Designing a nanobody against a DUF4625 domain-containing protein

How do you grip a surface with so little grease on it? This site, on a DUF4625 domain-containing protein from Bacteroidota, is a set of strands mixing basic, acidic and neutral side chains, with a mostly polar loop alongside. A binder has to replace the water around those groups with partners of its own. Every structure and outcome here comes from computation, and nothing has been measured at the bench.

The target sequence: MKKIAPFFLLLLANMYCSKNNGSSDDRVAPAITLSSPAQGQTFAGNQVVAITGTITDAEKIAEVHIHISNTDNGSLLVDIHRYPGTGNYALNETFTIPGNGTYRIQVIAKDNSANEGRTTVSISSN

The starting nanobody: QVKLEESGGGSVQTGGSLRLTCAASGRTGSIKNMGWFRQAPGKEREFVSGIEWSDGFTGYADSVKGRFTISRDNAKNTVDLQMNSLKPEDTAIYYCAATTEWSGLNDPEKYGYWGQGTQVTVSS

This is the structural model for those sequences.
């Protein structure tokens, strides 16, 4: 007894894979890809650090936060808020190194469904 | 709403140790940072230590570095402050604080939720 079930199962699996891709998009946090700086990168004092990259989301990116903190006392040196309202955002910010030390750069992106993506890099100046 | 309760305060001699605990309850899933602040008689409230809830990133006031250690337990919704090598200058009311906003650790203006405080007294 030969059933068309193998073809139906194949078709349903293919359609189901497409459907699952669409269904899972609203649970996916924004993706953050930094082009610079690199984790652990060292800079000279007073050097301007470029913070560049791409943020993407299947919905809309509602908010982007960029925090730069002194790693010793946790003080906030830079607090940047952006509200792209798009599915793609080009990150392009700068930070002037104030002195010797270690600094944490945190990029946080939130979409309209409250999903939150985060990336963190540490840099230093000697 | 977030509710904070401090415990572990008390009296100790110079060189002694105390461990403070802050228990958070209510809408704790929205907490971004927790911290400890202190206020001595006749002085303004000052930052002691803070911790980011998700990453565990910490910060300390200069006056407590190397002596105090902040830690968190996300499962228990608690933050602890281990205070070693205590000095009379550490005498104060210690307050736990929490914020639901993305912020730095050391600015009291960014903390919207505060405990009632616990007294720490360090004698000579």
């Amino acid at each position: 007894m030969k059933k068309i079930a193998p073809f139906f199962l194949l078709l349903l699996a293919n359609m189901y894979c497409s459907k699952n891709n669409g269904s899972s998009d609203d649970r996916v946090a924004p993706a953050i890809t930094l082009s610079s700086p690199a984790q652990g990168q060292t800079f000279a004092g007073n050097q301007v650090v470029a913070i560049t990259g791409t943020i993407t989301d299947a919905e809309k990116i509602a908010e982007v936060h960029i925090h730069i903190s002194n790693t010793d006392n946790g003080s906030l040196l830079v607090d940047i808020h952006r509200y792209p309202g798009t599915g793609n955002y080009a990150l392009n910010e700068t930070f002037t190194i104030p002195g010797n030390g270690t600094y944490r750069i945190q990029v946080i992106a939130k979409d309209n469904s409250a999903n939150e993506g985060r990336t963190t890099v540490s840099i230093s100046s000697n | 709403q977030v509710k904070l309760e401090e415990s572990g305060g008390g009296s100790v001699q110079t060189g002694g140790s105390l461990r403070l605990t802050c228990a958070a309850s209510g809408r704790t899933g929205s907490i971004k940072n927790m911290g400890w602040f202190r206020q001595a008689p006749g002085k303004e409230r000052e930052f002691v230590s803070g911790i980011e809830w998700s990453d565990g990133f910490t910060g300390y006031a200069d006056s407590v570095k190397g002596r105090f250690t902040i830690s968190r337990d996300n499962a228990k919704n608690t933050v602890d402050l281990q205070m070693n090598s205590l000095k009379p200058e550490d005498t104060a009311i210690y307050y736990c604080a929490a914020t639901t906003e993305w912020s730095g650790l050391n600015d009291p203006e960014k903390y919207g939720y505060w405990g009632q405080g616990t007294q720490v007294t360090v004698s000579s």

Residues are numbered sequentially along each chain, with no antibody numbering scheme. Each mutant is compared with the parent, meaning the best design so far.

In the starting model, the binder's K32 in CDR1 pairs with target E116. From CDR2, E52 and D55 engage target R104 and Q106, while S54 hydrogen-bonds to target R118. In CDR3, W102 lies across the strands, and L105 and N106 meet the target's loop.

1. Problem: What happens when the binder's CDR2 takes the change F57R? Solution: The modelled interface deteriorates sharply, and the mutant has no reliable pose. The parent's F57 rests against target S69, T71, G74 and R104. Arginine probably gives up that flat packing surface while bringing a positive charge close to the target's own. F57 stays.

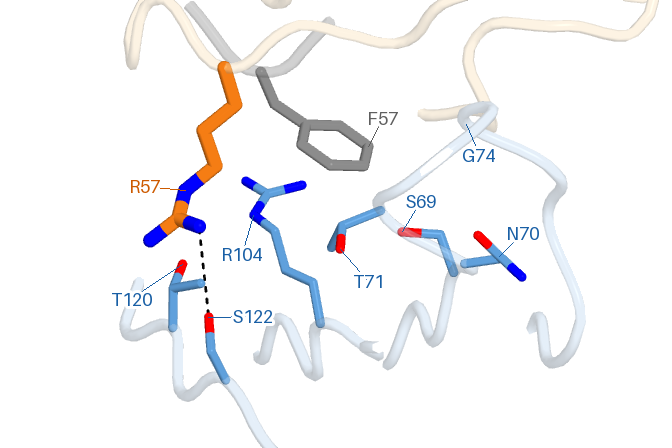
F57R beside target S69, T71, G74 and R104, with the old side chain in gray, the new one in orange and target residues in blue. The close-ups each come from a single predicted structure, whose polar contacts are dashed; the text follows the consensus of the predictions, so the two can differ.

2. Problem: How does G104R, in the binder's CDR3, fare? Solution: It is predicted to destabilize the complex severely. The glycine only grazes target G74 and L76, and the model cannot place the arginine mutant with confidence. There may be no room for a side chain, or CDR3 may need a backbone shape that glycine adopts most easily. The parent is kept.

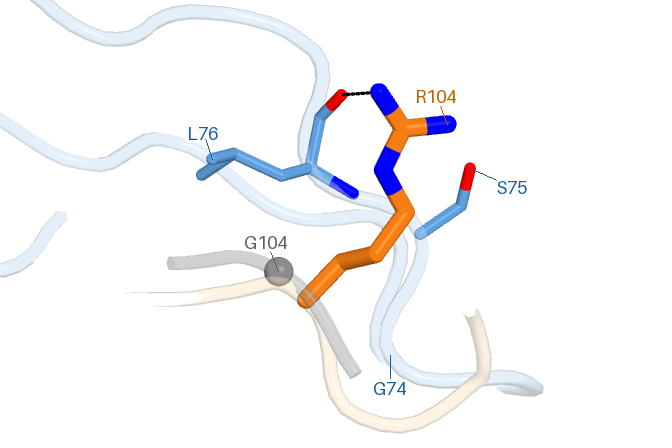
G104R with target G74, S75 and L76.

3. Problem: What about an aromatic ring at that binder position, G104Y? Solution: This change is predicted to be highly damaging. Tyrosine could in principle pack against target L76, but no dependable pose emerges. Since it is uncharged, the trouble with arginine is unlikely to be charge alone. Glycine remains.

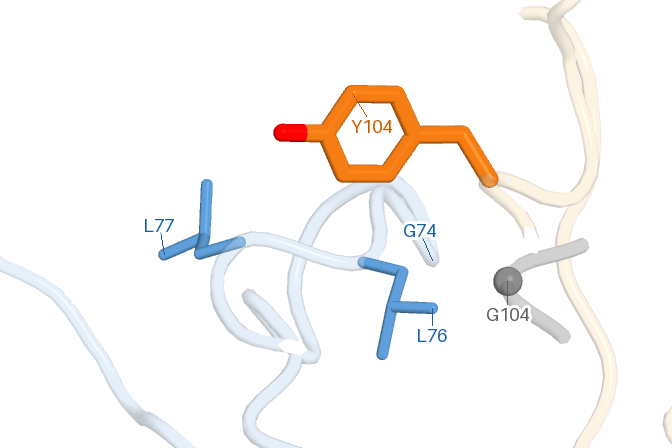
G104Y with target G74, L76 and L77.

4. Problem: What follows from N106D in the binder's CDR3? Solution: The modelled interface improves. Asparagine packs against target S75, and aspartate keeps that contact while adding a hydrogen bond to the same residue. The two side chains are nearly the same shape, but a carboxylate is the stronger acceptor, which may explain the gain. This mutant becomes the parent.

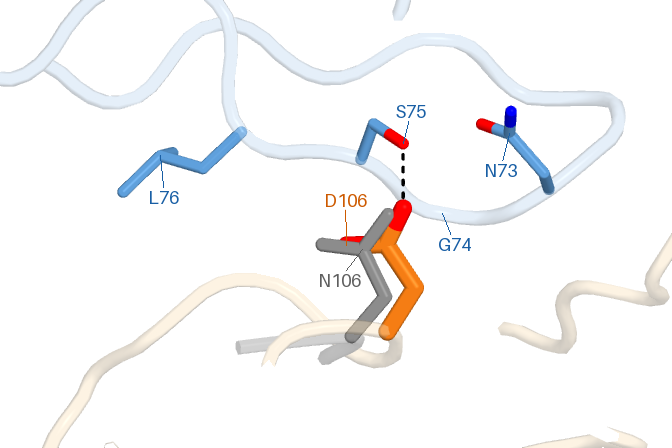
N106D with target N73, G74, S75 and L76.

5. Problem: How does the complex respond to S103D, also in CDR3? Solution: The change is predicted to destabilize it. Serine and aspartate both just brush target L76, so the contacts do not explain the result. One possibility is that a charge sits poorly beside leucine with no partner to offset it. The binder keeps S103.

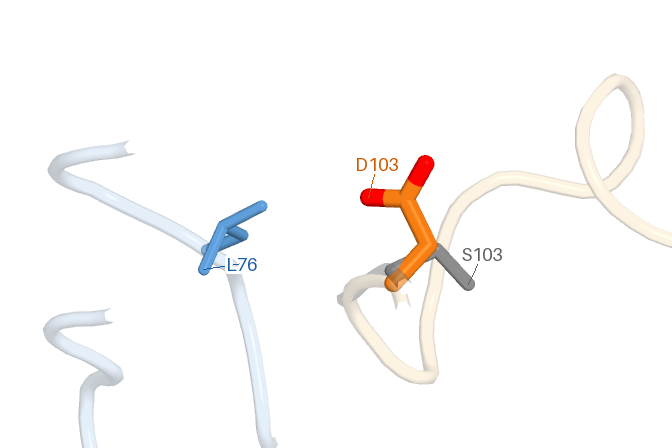
S103D with target L76.

6. Problem: What does a compact polar side chain do in the binder's G104N? Solution: The modelled interface deteriorates badly. Glycine's light touch on target G74 and L76 gives way to a complex the model cannot settle. Charged, aromatic and small polar replacements have now fared alike, suggesting that what matters is the absence of a side chain. The parent stands.

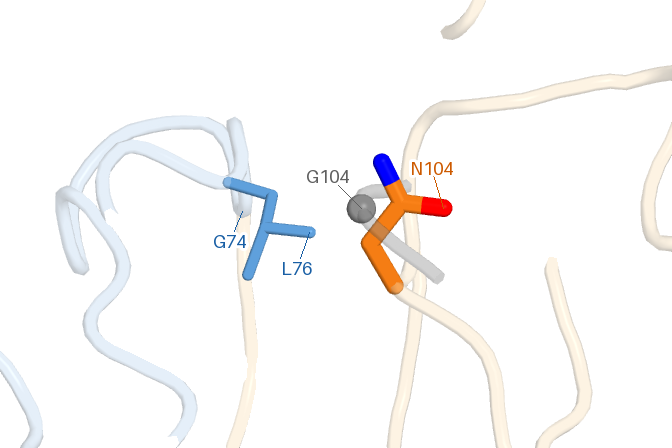
G104N with target G74 and L76.

7. Problem: What is the effect of trimming CDR3 with D106A? Solution: It is predicted to be very damaging, and leaves no trustworthy pose. The parent's aspartate both packs on and hydrogen-bonds to target S75. Alanine's methyl group cannot make that bond and is probably too short to cover the loop. D106 is retained.

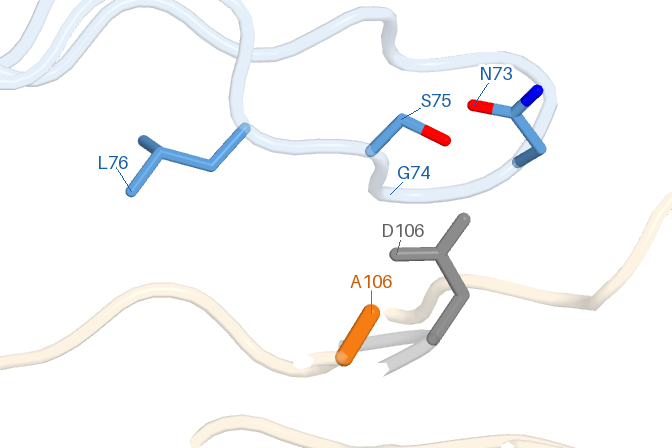
D106A with target N73, G74, S75 and L76.

8. Problem: And a long, nonpolar side chain there, D106M? Solution: This change is predicted to stabilize the complex. Methionine drops the hydrogen bond to target S75 but spreads across N73, G74 and S75. That bond is evidently dispensable, and reach along the loop may be what alanine lacks.

The rest of the interface shifts too. The binder's D55 gains a hydrogen bond to target Q106 and a salt bridge to R118, and framework Y60 moves its backbone hydrogen bond from target D72 to N73. Binder W102 loses its packing on target H67, and binder L105 its backbone bond to target G74. M106 is carried forward.

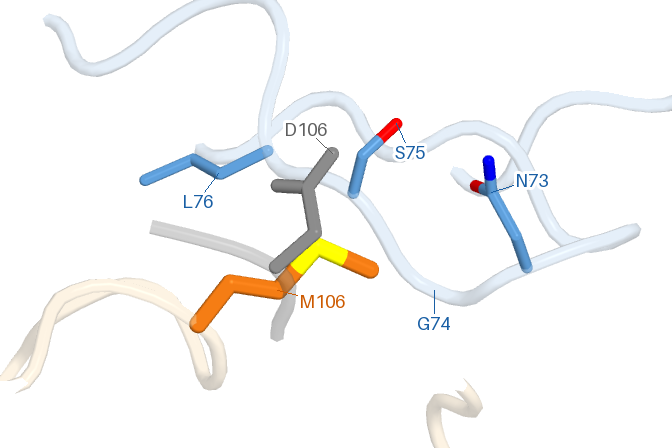
D106M with target N73, G74, S75 and L76.

9. Problem: What comes of removing a CDR2 charge with E52Q? Solution: The modelled interface deteriorates markedly. Glutamate's salt bridge to target R104 is replaced by hydrogen bonds to R104 and Q106, and the binder's D55 loses its salt bridge to target R118. In this parent, neutral bonds seem a poor trade for those ion pairs. The change is set aside.

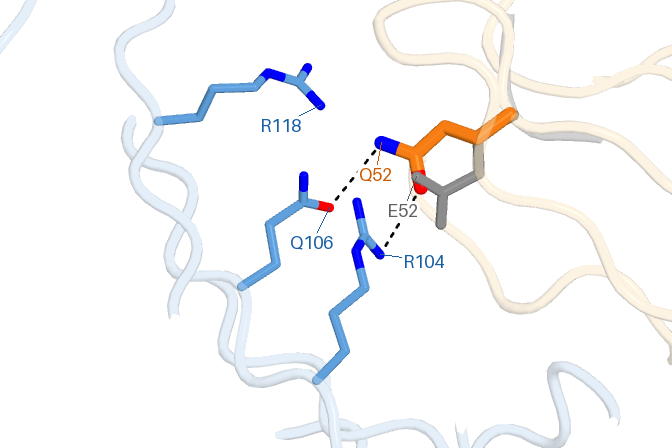
E52Q with target R104, Q106 and R118.

10. Problem: How does G59F, further along the binder's CDR2, turn out? Solution: It is predicted to destabilize the complex greatly, with no credible pose. G59 makes only glancing contact with target N73 and G74, and its neighbour Y60 bonds to that loop backbone to backbone. A phenyl ring probably obstructs such a close approach. G59 stays.

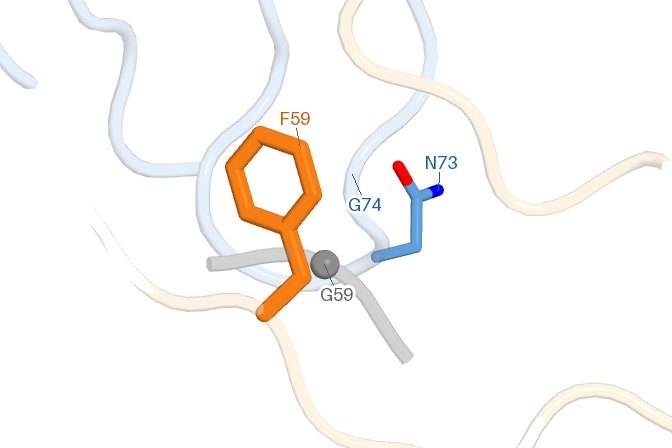
G59F with target N73 and G74.

11. Problem: What do K32Y, E52Q and W102Y, one in each CDR, do together? Solution: The combination is predicted to be advantageous. The binder's Y32 gives up lysine's salt bridge to target E116, but hydrogen-bonds to H67 and Q106 and packs against H67, I108 and R118. Binder Q52 exchanges its salt bridge for hydrogen bonds to target R104, Q106 and R118.

Binder Y102 keeps tryptophan's packing on target H65, I108 and E116, extends it to K110, and adds a hydrogen bond to E116 and a backbone one to H67. The binder's D55 loses its bonds to target Q106 and R118. No single change can take the credit, though E52Q, costly alone, is accommodated in this company. All three enter the parent.

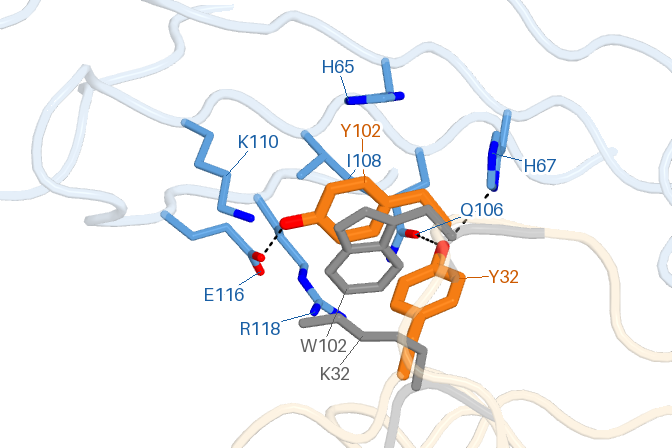
W102Y and K32Y with target H65, H67, Q106, I108, K110, E116 and R118.

12. Problem: What happens with a short acid in CDR2, Q52D? Solution: The modelled interface deteriorates severely, and the pose becomes uncertain. The parent's glutamine hydrogen-bonds to target R104, Q106 and R118. Aspartate suits arginine in charge, but it is a carbon shorter and cannot donate a hydrogen bond, so it may be unable to span that group. Q52 is kept.

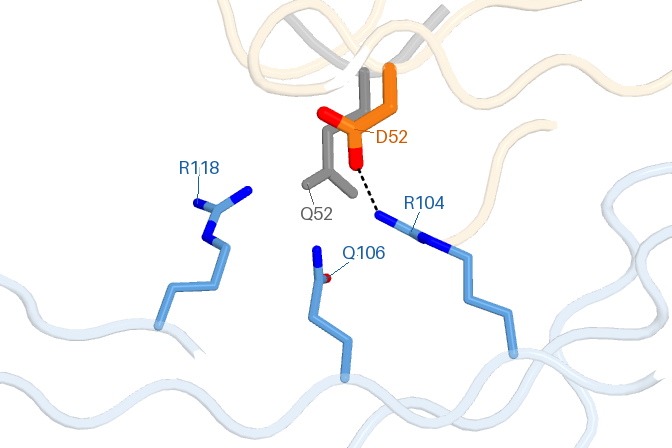
Q52D with target R104, Q106 and R118.

13. Problem: How does Y32E, in the binder's CDR1, compare? Solution: It is predicted to stabilize the complex. Glutamate trades tyrosine's hydrogen bonds and packing for a salt bridge to target R118. The binder's Q52 and S54 lose their hydrogen bonds to that arginine, and binder Y102 loses its backbone bond to target H67. Giving R118 a charged partner apparently outweighs these losses. This mutant is the new parent.

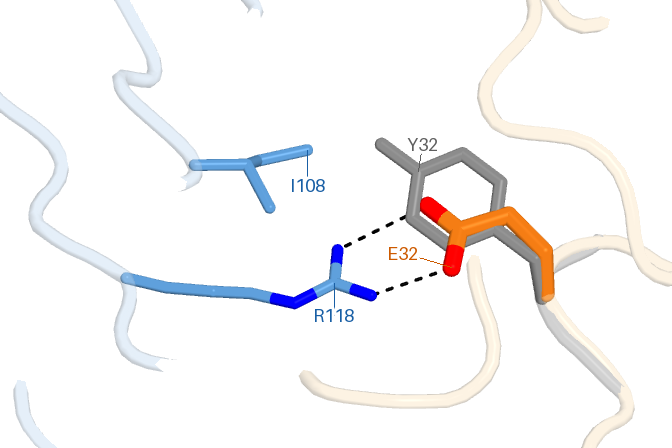
Y32E with target I108 and R118, the earlier binder laid onto the mutant's pose.

14. Problem: What is the joint effect of E32K, Q52D and S103G on the binder? Solution: The set is predicted to be damaging. K32 loses the salt bridge to target R118 and only skims E116 and R118. D52 forms a salt bridge to target R104 but no longer bonds to Q106. G103, like serine, hardly meets target H67 and L76, while binder S54 gains packing and a hydrogen bond with target R118.

Reversing the charge beside R118 is a plausible cost, but the three effects cannot be separated. None is adopted.

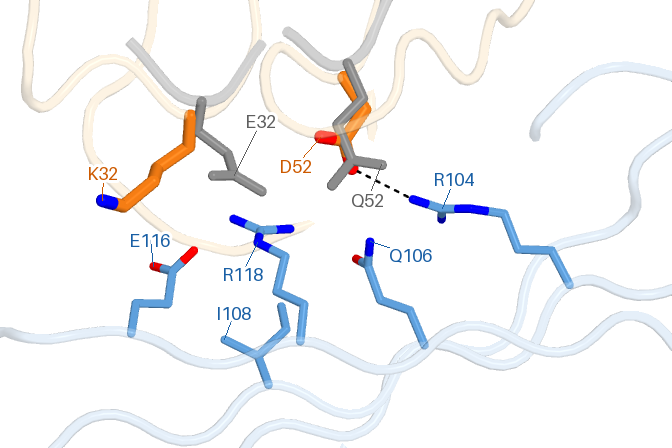
Q52D and E32K with target R104, Q106, I108, E116 and R118.

15. Problem: What results from D55E in CDR2 with Y102F and G104L in CDR3? Solution: The modelled interface deteriorates steeply, leaving no convincing pose. D55E lengthens an acid that pairs with target R104, and Y102F removes the hydroxyl that probably bonds to target E116. G104L puts a branched side chain near target L76. The earlier glycine replacements make it a suspect, though it is not tested alone. The parent is unchanged.

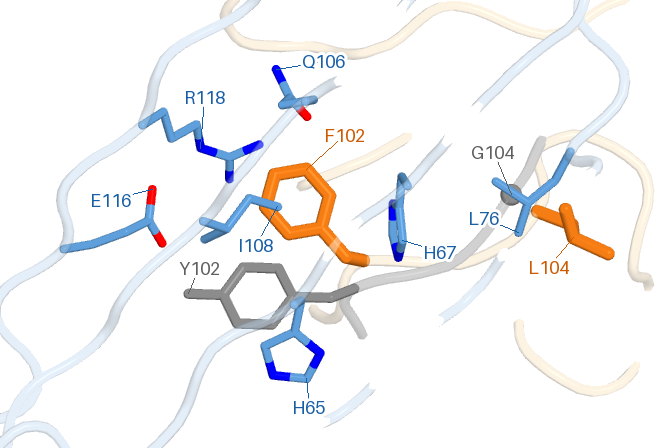
Y102F and G104L, laid onto the parent's pose, with target H65, H67, L76, Q106, I108, E116 and R118.

The best design overall is mutant 13, with a confidently modelled interface that is predicted to be far better than the starting one. Its net changes are K32E, E52Q, W102Y and N106M.

The final sequence: QVKLEESGGGSVQTGGSLRLTCAASGRTGSIENMGWFRQAPGKEREFVSGIQWSDGFTGYADSVKGRFTISRDNAKNTVDLQMNSLKPEDTAIYYCAATTEYSGLMDPEKYGYWGQGTQVTVSS

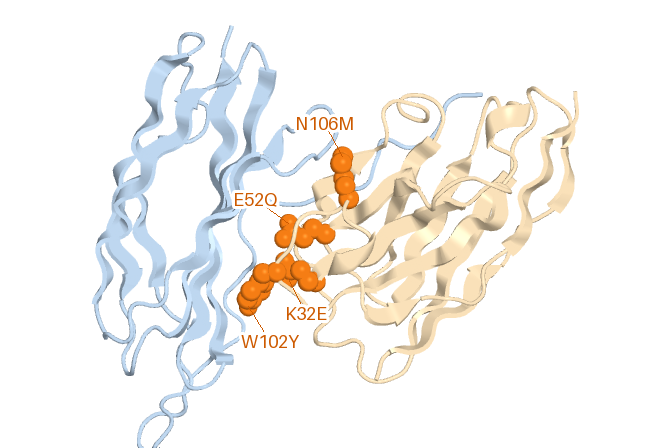
The whole final complex, with the target in pale blue, the binder in pale orange and side chains that differ from the start as orange spheres.

So what does this target want? On the strands, the predictions favor acidic partners for its arginines: binder E32 for target R118 and binder D55 for target R104. Binder position 52 appears to need a polar side chain as long as glutamate or glutamine, with the choice depending on the other changes present. An aromatic at binder 102 covers target H65, I108, K110 and E116. Tyrosine serves in the best design, although its advantage over tryptophan is never isolated.

At the target's loop, the predictions favor keeping the binder's F57 ring against S69, T71, G74 and nearby R104, and laying a long, flexible M106 along N73 to S75. The framework contributes too, with binder Y60 bonding to the backbone of target N73 and binder K65 forming a salt bridge with target D72.

The models argue against arginine at binder 57, aspartate at 52 or 103, alanine at 106, a bulky ring at 59 and every side chain tried at 104. The binder's G59 and G104 scarcely contact the target, yet the predictions favor leaving both as glycine.